Target, a glutaredoxin from Cytophagia (possibly one domain of the protein): MQFHPNEMFLLYNPQSSDGKKTKAMALDICSNINEVDSLNEKFGPTYWKEVITMLGVEPMALLDQSHPDFKSKVGSQTYTMTGWLDVIMHNPQLIKNPIAIFNGKAIICHQPADILKLGTPKSASKVLPHLKREE

Starting nanobody: QVQLVESGGGLVQAGGSLRLSCAASGFTITSLLTAWYRQAPGKEREWVAAILRRGGILKYADSVKGRFTISRDNAKNTVYLQMNSLKPEDTAVYYCYVLGDEEYWGQGTQVTVSA

Predicted structure:
């Protein structure tokens, strides 16, 4: 899979409330979205390795450790990169979503509005100087 | 000069209401993506509500849906957050956000909800 600069890759659950909100917000920053259903994807290990590399995370960070299947499918075992890719490919229900890639940036969305970070390729925005707290 | 200035925060008892305002100056917010975020002490900044550019569609975080209403008055260049049925968990600094050619953030207004 190639990640085009004018196309957003969006891996998400289209049946979920957060997934629907995330897509709606994604359309506000990019009209050209390659949508992938997180439970029906068939990516190979090369694509998952590229996604992990772009996210800049350890492979375990892709996995939802609170999911009921996490303990039985992953547990506390240590894996090589090849082992992690195998876990990811065979357990799509464990993969955090949404995951988005746009403008050479990748993110795991923990809330729907996180997708908006991909629409700001410049330096992080500043919060104006805080006023001192008033009581 | 470009500014977003929040107001309307304060101390309120649980079950009460507040209306936050965010006045923009130096640019026009009409048809821009606008949003409210909040940050409680020791937590990451959390999205609350948004008005999308596309069709003026309104979106809310699940934790506030049905209790909070975002709106915009283009003539006053101001976005609002009406907060009803407030809970202690809503205590935070609330920030206005606008996405134009750049990101713009306000300086925040404190909302404190006592039990």
């Amino acid at each position: 899979m190639q990640f085009h600069p004018n196309e957003m890759f969006l891996l998400y659950n289209p049946q979920s409330s957060d997934g629907k909100k995330t897509k709606a917000m994604a359309l506000d920053i990019c009209s050209n979205i390659n949508e992938v259903d997180s439970l029906n994807e068939k990516f190979g290990p090369t694509y998952w390795k590229e996604v992990i590399t772009m996210l800049g995370v350890e492979p375990m960070a892709l996995l939802d450790q609170s999911h009921p299947d996490f303990k039985s499918k992953v547990g506390s075992q240590t894996y090589t990169m090849t082992g992690w890719l195998d876990v990811i490919m065979h357990n799509p229900q464990l993969i955090k979503n949404p995951i988005a890639i746009f403008n050479g940036k990748a993110i795991i969305c923990h809330q729907p509005a996180d997708i908006l970070k991909l629409g700001t390729p410049k330096s992080a925005s500043k919060v104006l100087p805080h006023l001192k707290r008033e009581e | 000069q470009v500014q977003l200035v929040e107001s309307g925060g304060g101390l309120v008892q649980a079950g009460g209401s507040l209306r936050l305002s965010c006045a923009a100056s130096g640019f026009t917010i009409t048809s821009l993506l606008t949003a409210w975020y909040r940050q409680a002490p020791g937590k990451e900044r959390e999205w609350v509500a948004a008005i999308l550019r596309r069709g003026g569609i309104l979106k809310y975080a699940d934790s506030v849906k049905g209790r909070f209403t975002i709106s915009r008055d283009n003539a006053k260049n101001t976005v609002y957050l009406q907060m009803n049925s407030l809970k202690p968990e809503d205590t935070a600094v609330y920030y206005c956000y606008v996405l134009g050619d750049e990101e713009y953030w306000g300086q925040g207004t404190q909302v404190t909800v006592s039990a």

The site is mostly helical, spanning target residues S17 to I29 and Q111 to P121. It combines nonpolar side chains (A24, M25, L27, P112, A113, L116) with charged ones (D18, K21, D28). At the start, the nanobody's CDR2 lies along A24 to D28, while its framework residues Y37 and W47 cover A113. Numbering is sequential along each chain, with no antibody scheme.

All structures and outcomes here come from prediction, and nothing has been measured. Each round is compared with the baseline, meaning the best design so far.

## Round 1: L52M

The L52M variant is predicted to bind more weakly than the baseline. Binder L52, in CDR2, rests against target A24. With methionine, the model finds no reliable binding arrangement. Leucine's compact, branched shape may suit this spot better than a longer, more flexible chain.

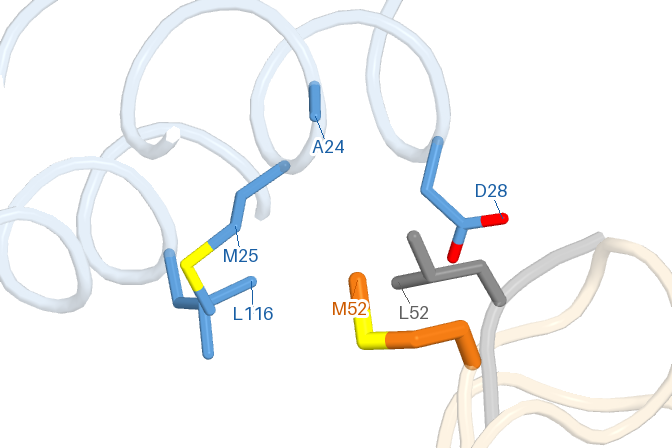
L52M near target A24, M25, D28 and L116, with the old side chain gray, the new one orange and target residues blue. Dashes in these pictures mark polar contacts in a single prediction; the text follows the consensus of the predictions, so the two can differ.

## Round 2: L33Y+E102F

The predicted effect of L33Y+E102F on affinity is detrimental. Binder L33, in CDR1, sits against target D28 and L116, while E102 in CDR3 only grazes target K122. The variant cannot be placed with confidence. Tyrosine adds bulk and a hydroxyl at the interface, and phenylalanine removes a charge near a lysine, so either could be responsible.

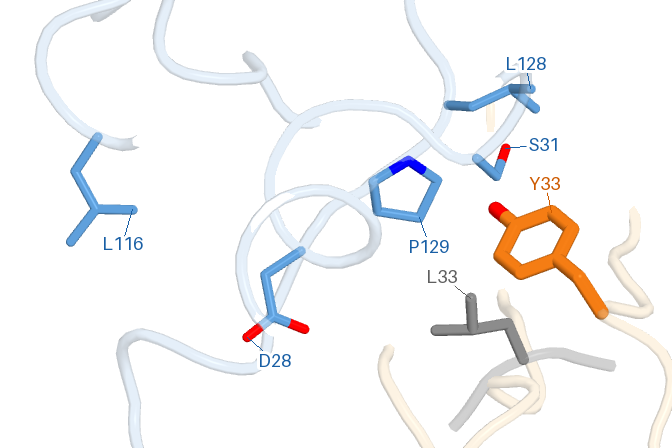
L33Y with target D28, S31, L116, L128 and P129.

## Round 3: L33W+R53H

L33W+R53H versus the baseline: the predicted advantage goes to the baseline. Binder R53, in CDR2, makes hydrogen bonds and a salt bridge with target D28, which L33 also touches. Again, no dependable complex emerges. Tryptophan may be too large, or the shorter, mostly neutral histidine may serve D28 poorly; this round cannot separate the two.

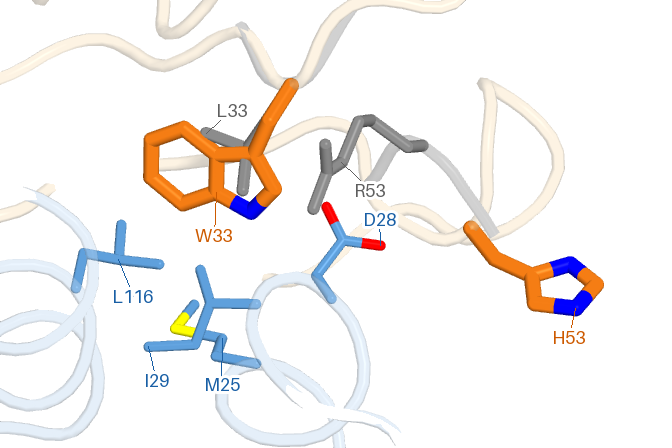
L33W+R53H laid onto the earlier design's pose, with target M25, D28, I29 and L116.

## Round 4: R53K

With R53K, predicted binding improves greatly, and this becomes the baseline. Lysine keeps arginine's packing against target D28 and its backbone-mediated hydrogen bonds, but loses the salt bridge. The contacts alone do not explain the gain. Perhaps the slimmer lysine fits more easily than arginine's broad guanidinium group while still offering a positive charge near the acid.

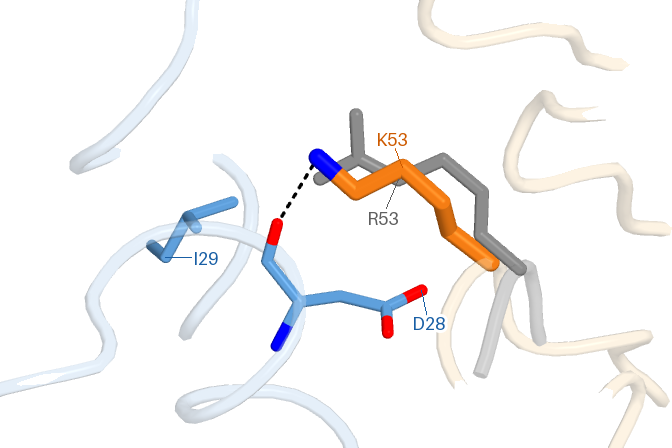
R53K beside target D28 and I29.

## Round 5: L33F+K59M

The L33F+K59M variant should bind more tightly than the baseline, according to the prediction, and both swaps are carried forward. Binder F33 keeps leucine's contact with target L116 and trades D28 for M25, a more natural partner for a nonpolar ring. In CDR2, K59 only brushes target K21, A24 and M25, whereas M59 settles against all three.

Methionine also removes a positive charge near target K21. Better nonpolar coverage around M25 plausibly outweighs the loss of binder K53's hydrogen bond to the D28 backbone, though neither swap can be credited alone.

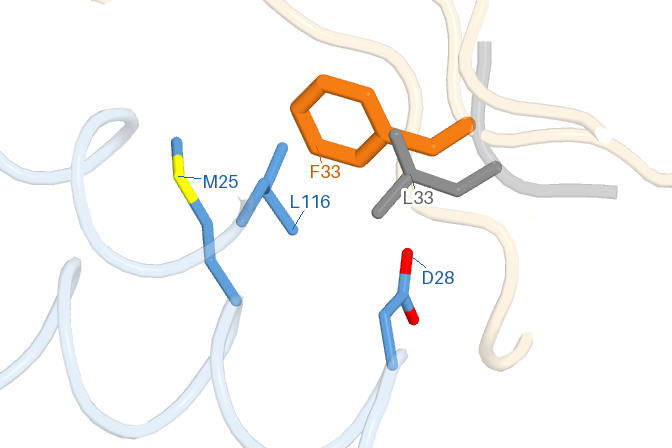
L33F with target M25, D28 and L116.

## Round 6: I57E+L58P

In the model, I57E+L58P seems to bind about as strongly as the baseline, so it is not kept. Neither CDR2 position has a lasting target contact before or after. Nearby, binder R54 gains a hydrogen bond to the target A24 backbone and a salt bridge with D28, with no net benefit.

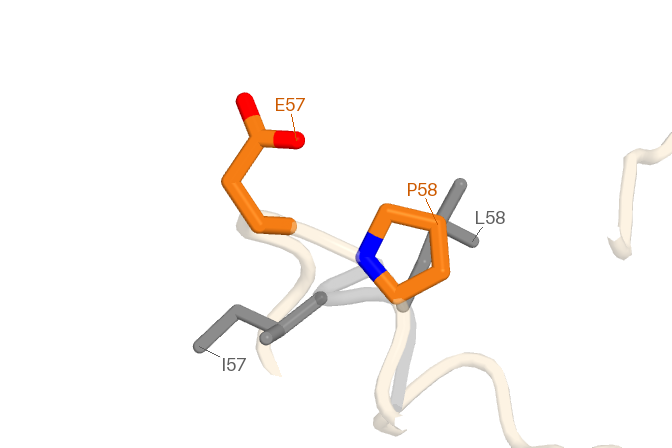
I57E+L58P, with no target residue close enough to draw.

## Round 7: L32K

No effect on affinity is expected from L32K, and the baseline stays. This CDR1 position makes no stable contact as leucine or lysine, which probably explains why a new charge is tolerated right next to F33.

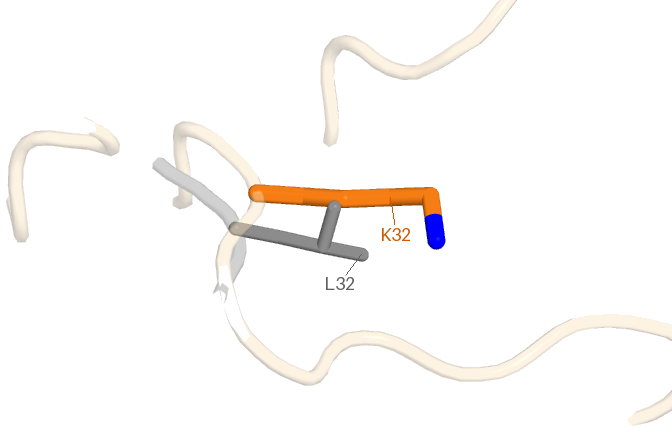
L32K, with no target residue within drawing range.

## Round 8: T34L+I57E

T34L+I57E versus the baseline is a predicted tie, and neither swap is retained. Binder positions 34 (CDR1) and 57 (CDR2) form no persistent contacts in either design. The added nonpolar bulk and negative charge apparently have little to act on.

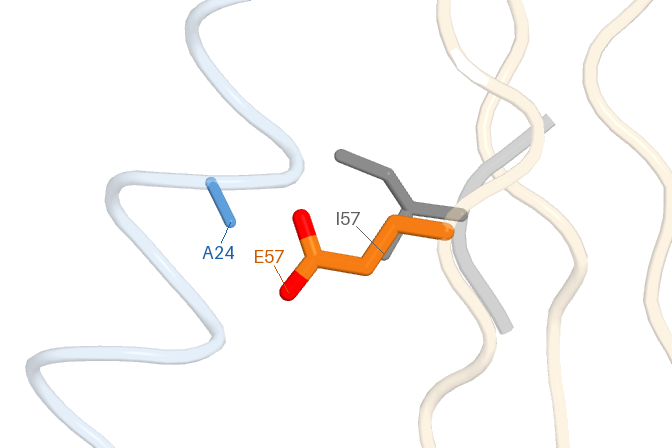
I57E with target A24.

## Round 9: L52Y+L99V

With L52Y+L99V, predicted binding deteriorates sharply. In the baseline, binder L52 nestles against target A24, M25 and D28, and L99 in CDR3 meets target L116. The variant has no trustworthy pose. Tyrosine may crowd the helix, and the shorter valine may fall short of L116. The blame cannot be divided, although L52M also suggests that position 52 is particular about shape.

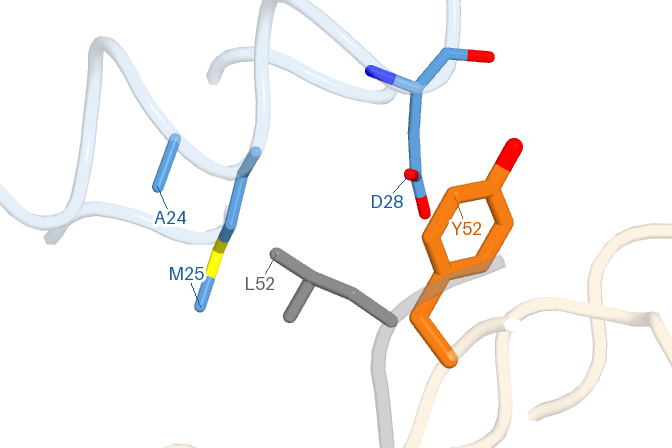
L52Y laid onto the earlier design's pose, with target A24, M25 and D28.

## Round 10: L58P

The L58P variant is expected to bind about as well as the baseline, which stands. Neither side chain holds a contact with the target. Proline restricts the backbone, but this part of CDR2 appears to accept it, as in round 6.

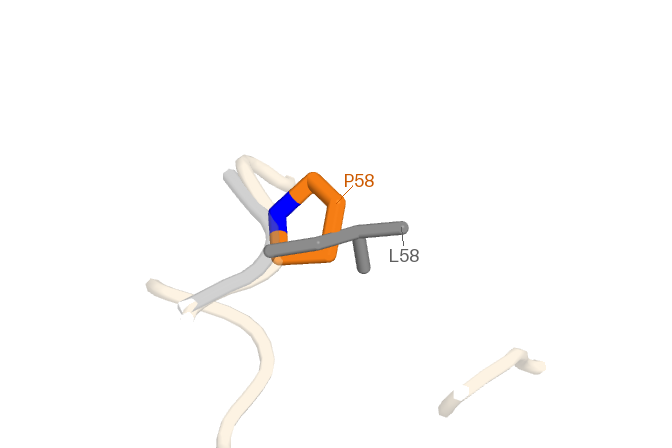
L58P, with no target residue near enough to show.

## Round 11: Y104N

It seems from the prediction that Y104N binds about as strongly as the baseline, and it is not adopted. This CDR3 position has no regular target partner with either residue, so trading the ring for a small amide apparently costs little.

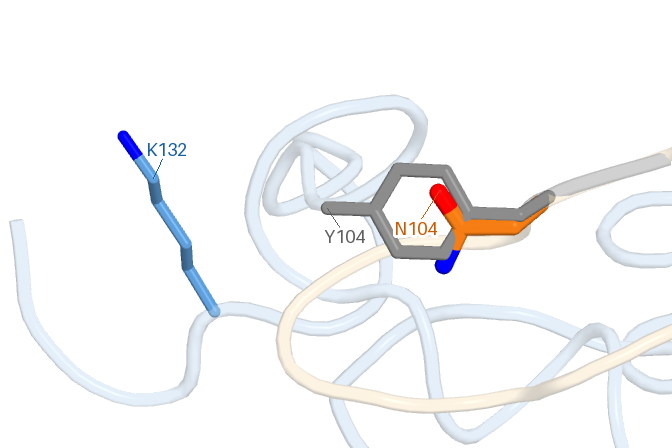
Y104N with target K132.

## Round 12: Y97L+D101P

The computed effect of Y97L+D101P on affinity is detrimental. In CDR3, binder Y97 lightly touches target L116, and D101 lightly touches P121. Both contacts disappear, while binder R54 gains a hydrogen bond to the target A24 backbone. Such faint contacts hardly explain the decline. Losing the ring or adding a proline might alter how the loop is held.

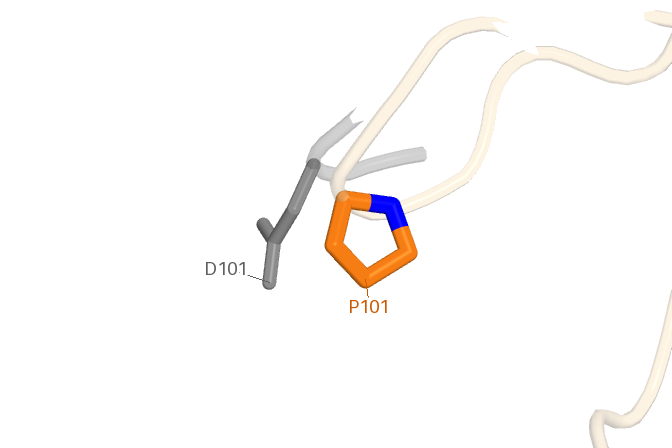
D101P, with no target residue close enough to draw.

## Round 13: F33Y

F33Y versus the baseline: predicted binding favors the baseline. Tyrosine still meets target L116 but loses phenylalanine's contact with M25. Binder K53 regains its hydrogen bond to the D28 backbone, which does not make up the difference. The only chemical change is a hydroxyl, which is probably awkward to accommodate against this nonpolar patch. That would also fit round 2.

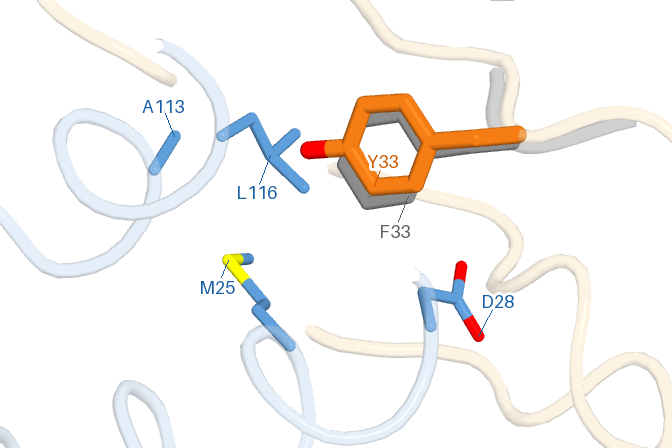
F33Y among target M25, D28, A113 and L116.

## Round 14: I57E

With I57E alone, predicted binding holds steady, and the baseline is unchanged. The nanobody shifts on the target, yet position 57 still has no consistent partner. This agrees with both paired rounds that included the swap.

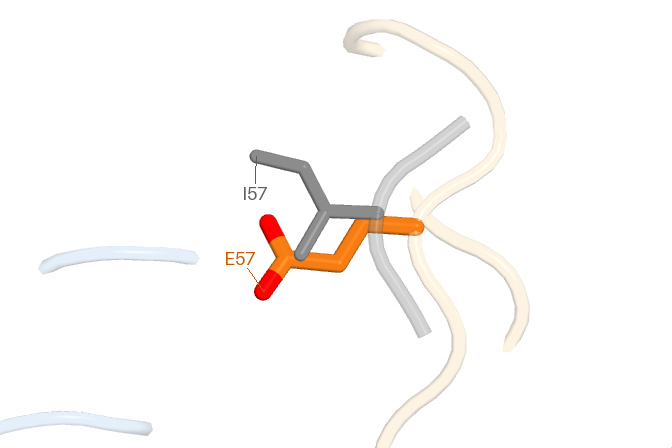
I57E, with no target residue within drawing range.

## Round 15: T34L

The T34L variant should match the baseline in predicted binding, so T34 stays. Neither threonine nor leucine engages the target steadily. Binder K53 recovers its hydrogen bond to the target D28 backbone, again without an overall gain.

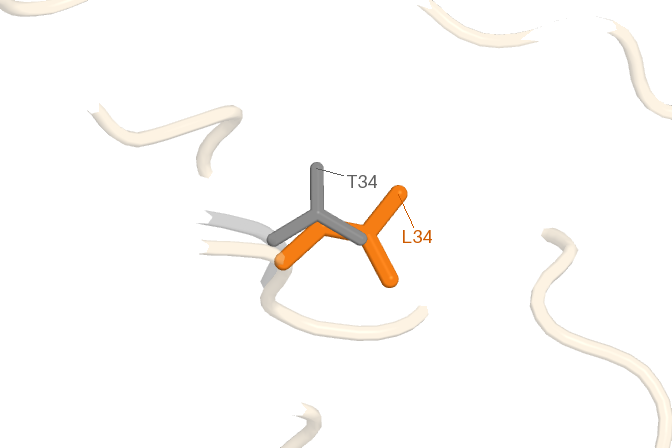
T34L, with no target residue near enough to show.

## Round 16: F33D

The F33D variant appears, in the model, to bind far more weakly than the baseline. Aspartate still touches target L116, but gives up M25 and places a negative charge near target D28. The pose moves, and binder L52, K53 and R54 lose their packing on target A24, D28 and L27, respectively.

Binder K53 gains a salt bridge and a hydrogen bond with D28, and L99 reaches target K117, but these do not rescue it. Charge repulsion and the missing ring are the likely causes.

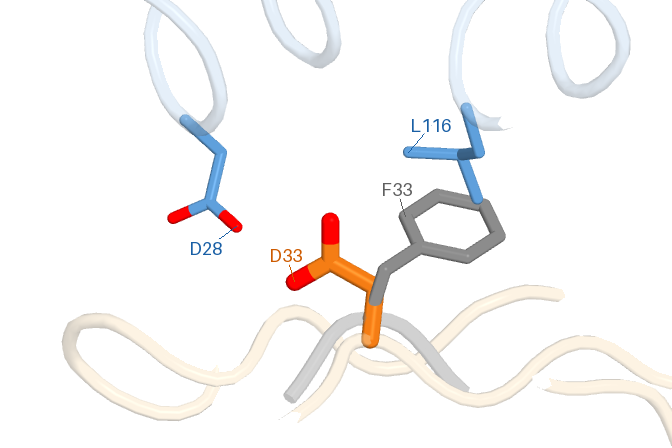
F33D with target D28 and L116, the old binder laid onto the new pose.

## Round 17: Y97V

The predicted effect of Y97V on affinity is strongly detrimental. Valine loses tyrosine's light touch on target L116, and the nanobody repositions. Binder F33 leaves target M25 for D28 and I29, and binder L32 meets target L128. In CDR2, L52 comes off target A24 and K53 stops packing against D28.

That is a lot of disruption for so small a direct contact. Y97 may support the binding surface in a way smaller aliphatic residues cannot, which would also fit round 12.

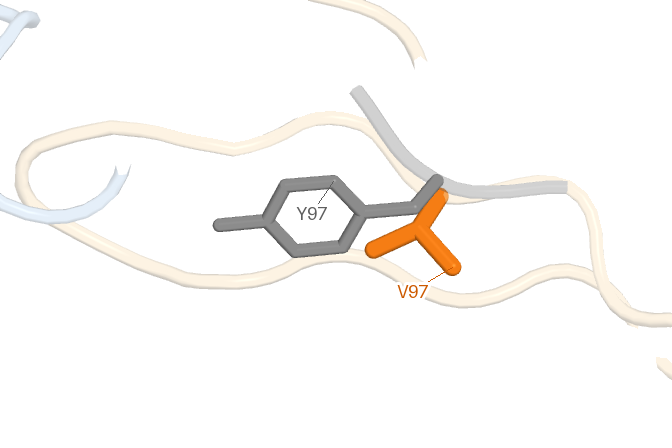
Y97V, with the old binder laid onto the new pose and no target residue close enough to draw.

## The best design

The best design is the round 5 variant, L33F+R53K+K59M. It has a confidently modelled interface and is predicted to bind far better than the start.

Final sequence: QVQLVESGGGLVQAGGSLRLSCAASGFTITSLFTAWYRQAPGKEREWVAAILKRGGILMYADSVKGRFTISRDNAKNTVYLQMNSLKPEDTAVYYCYVLGDEEYWGQGTQVTVSA

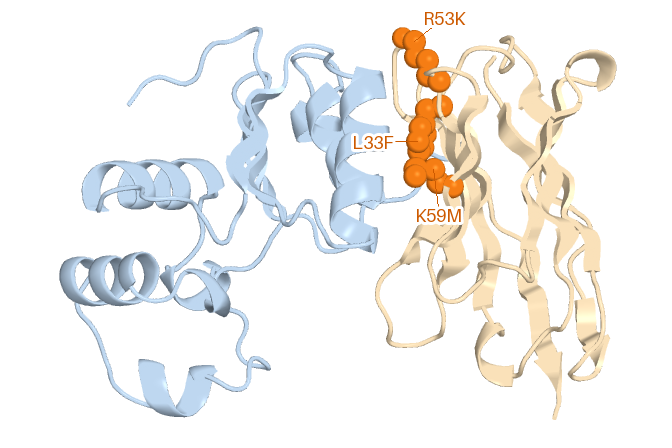
The whole final complex, with the target pale blue, the binder pale orange and the side chains that differ from the start as orange spheres.

## What this target wants

The predictions favor well-fitted nonpolar coverage of target A24, M25 and L116, supplied by binder F33, L52, M59 and L99. Position 33 does better with phenylalanine than with tyrosine or aspartate, and position 52 does better with leucine than with methionine. M59 suits its surroundings, although its benefit is only seen together with F33.

Beside target D28, the predictions strongly favor lysine over arginine at binder 53, even without a salt bridge. Extra polar contacts here do not reliably improve a design.

Several contacts in the final model come from positions that are never varied, so their preferences are untested. Binder Y37 and W47 cover target A113, with W47 also reaching K21, M25 and P112. Binder R45 and W47 make backbone hydrogen bonds with target Q111, Y60 and D62 engage target K21, R54 lies against target L27, and E103 meets target T120.

The models argue against a hydroxyl or an acid at binder 33, and against shrinking Y97 despite its modest contact. The swaps tried at binder 32, 34, 57, 58 and 104, which lack steady target contacts, make little predicted difference.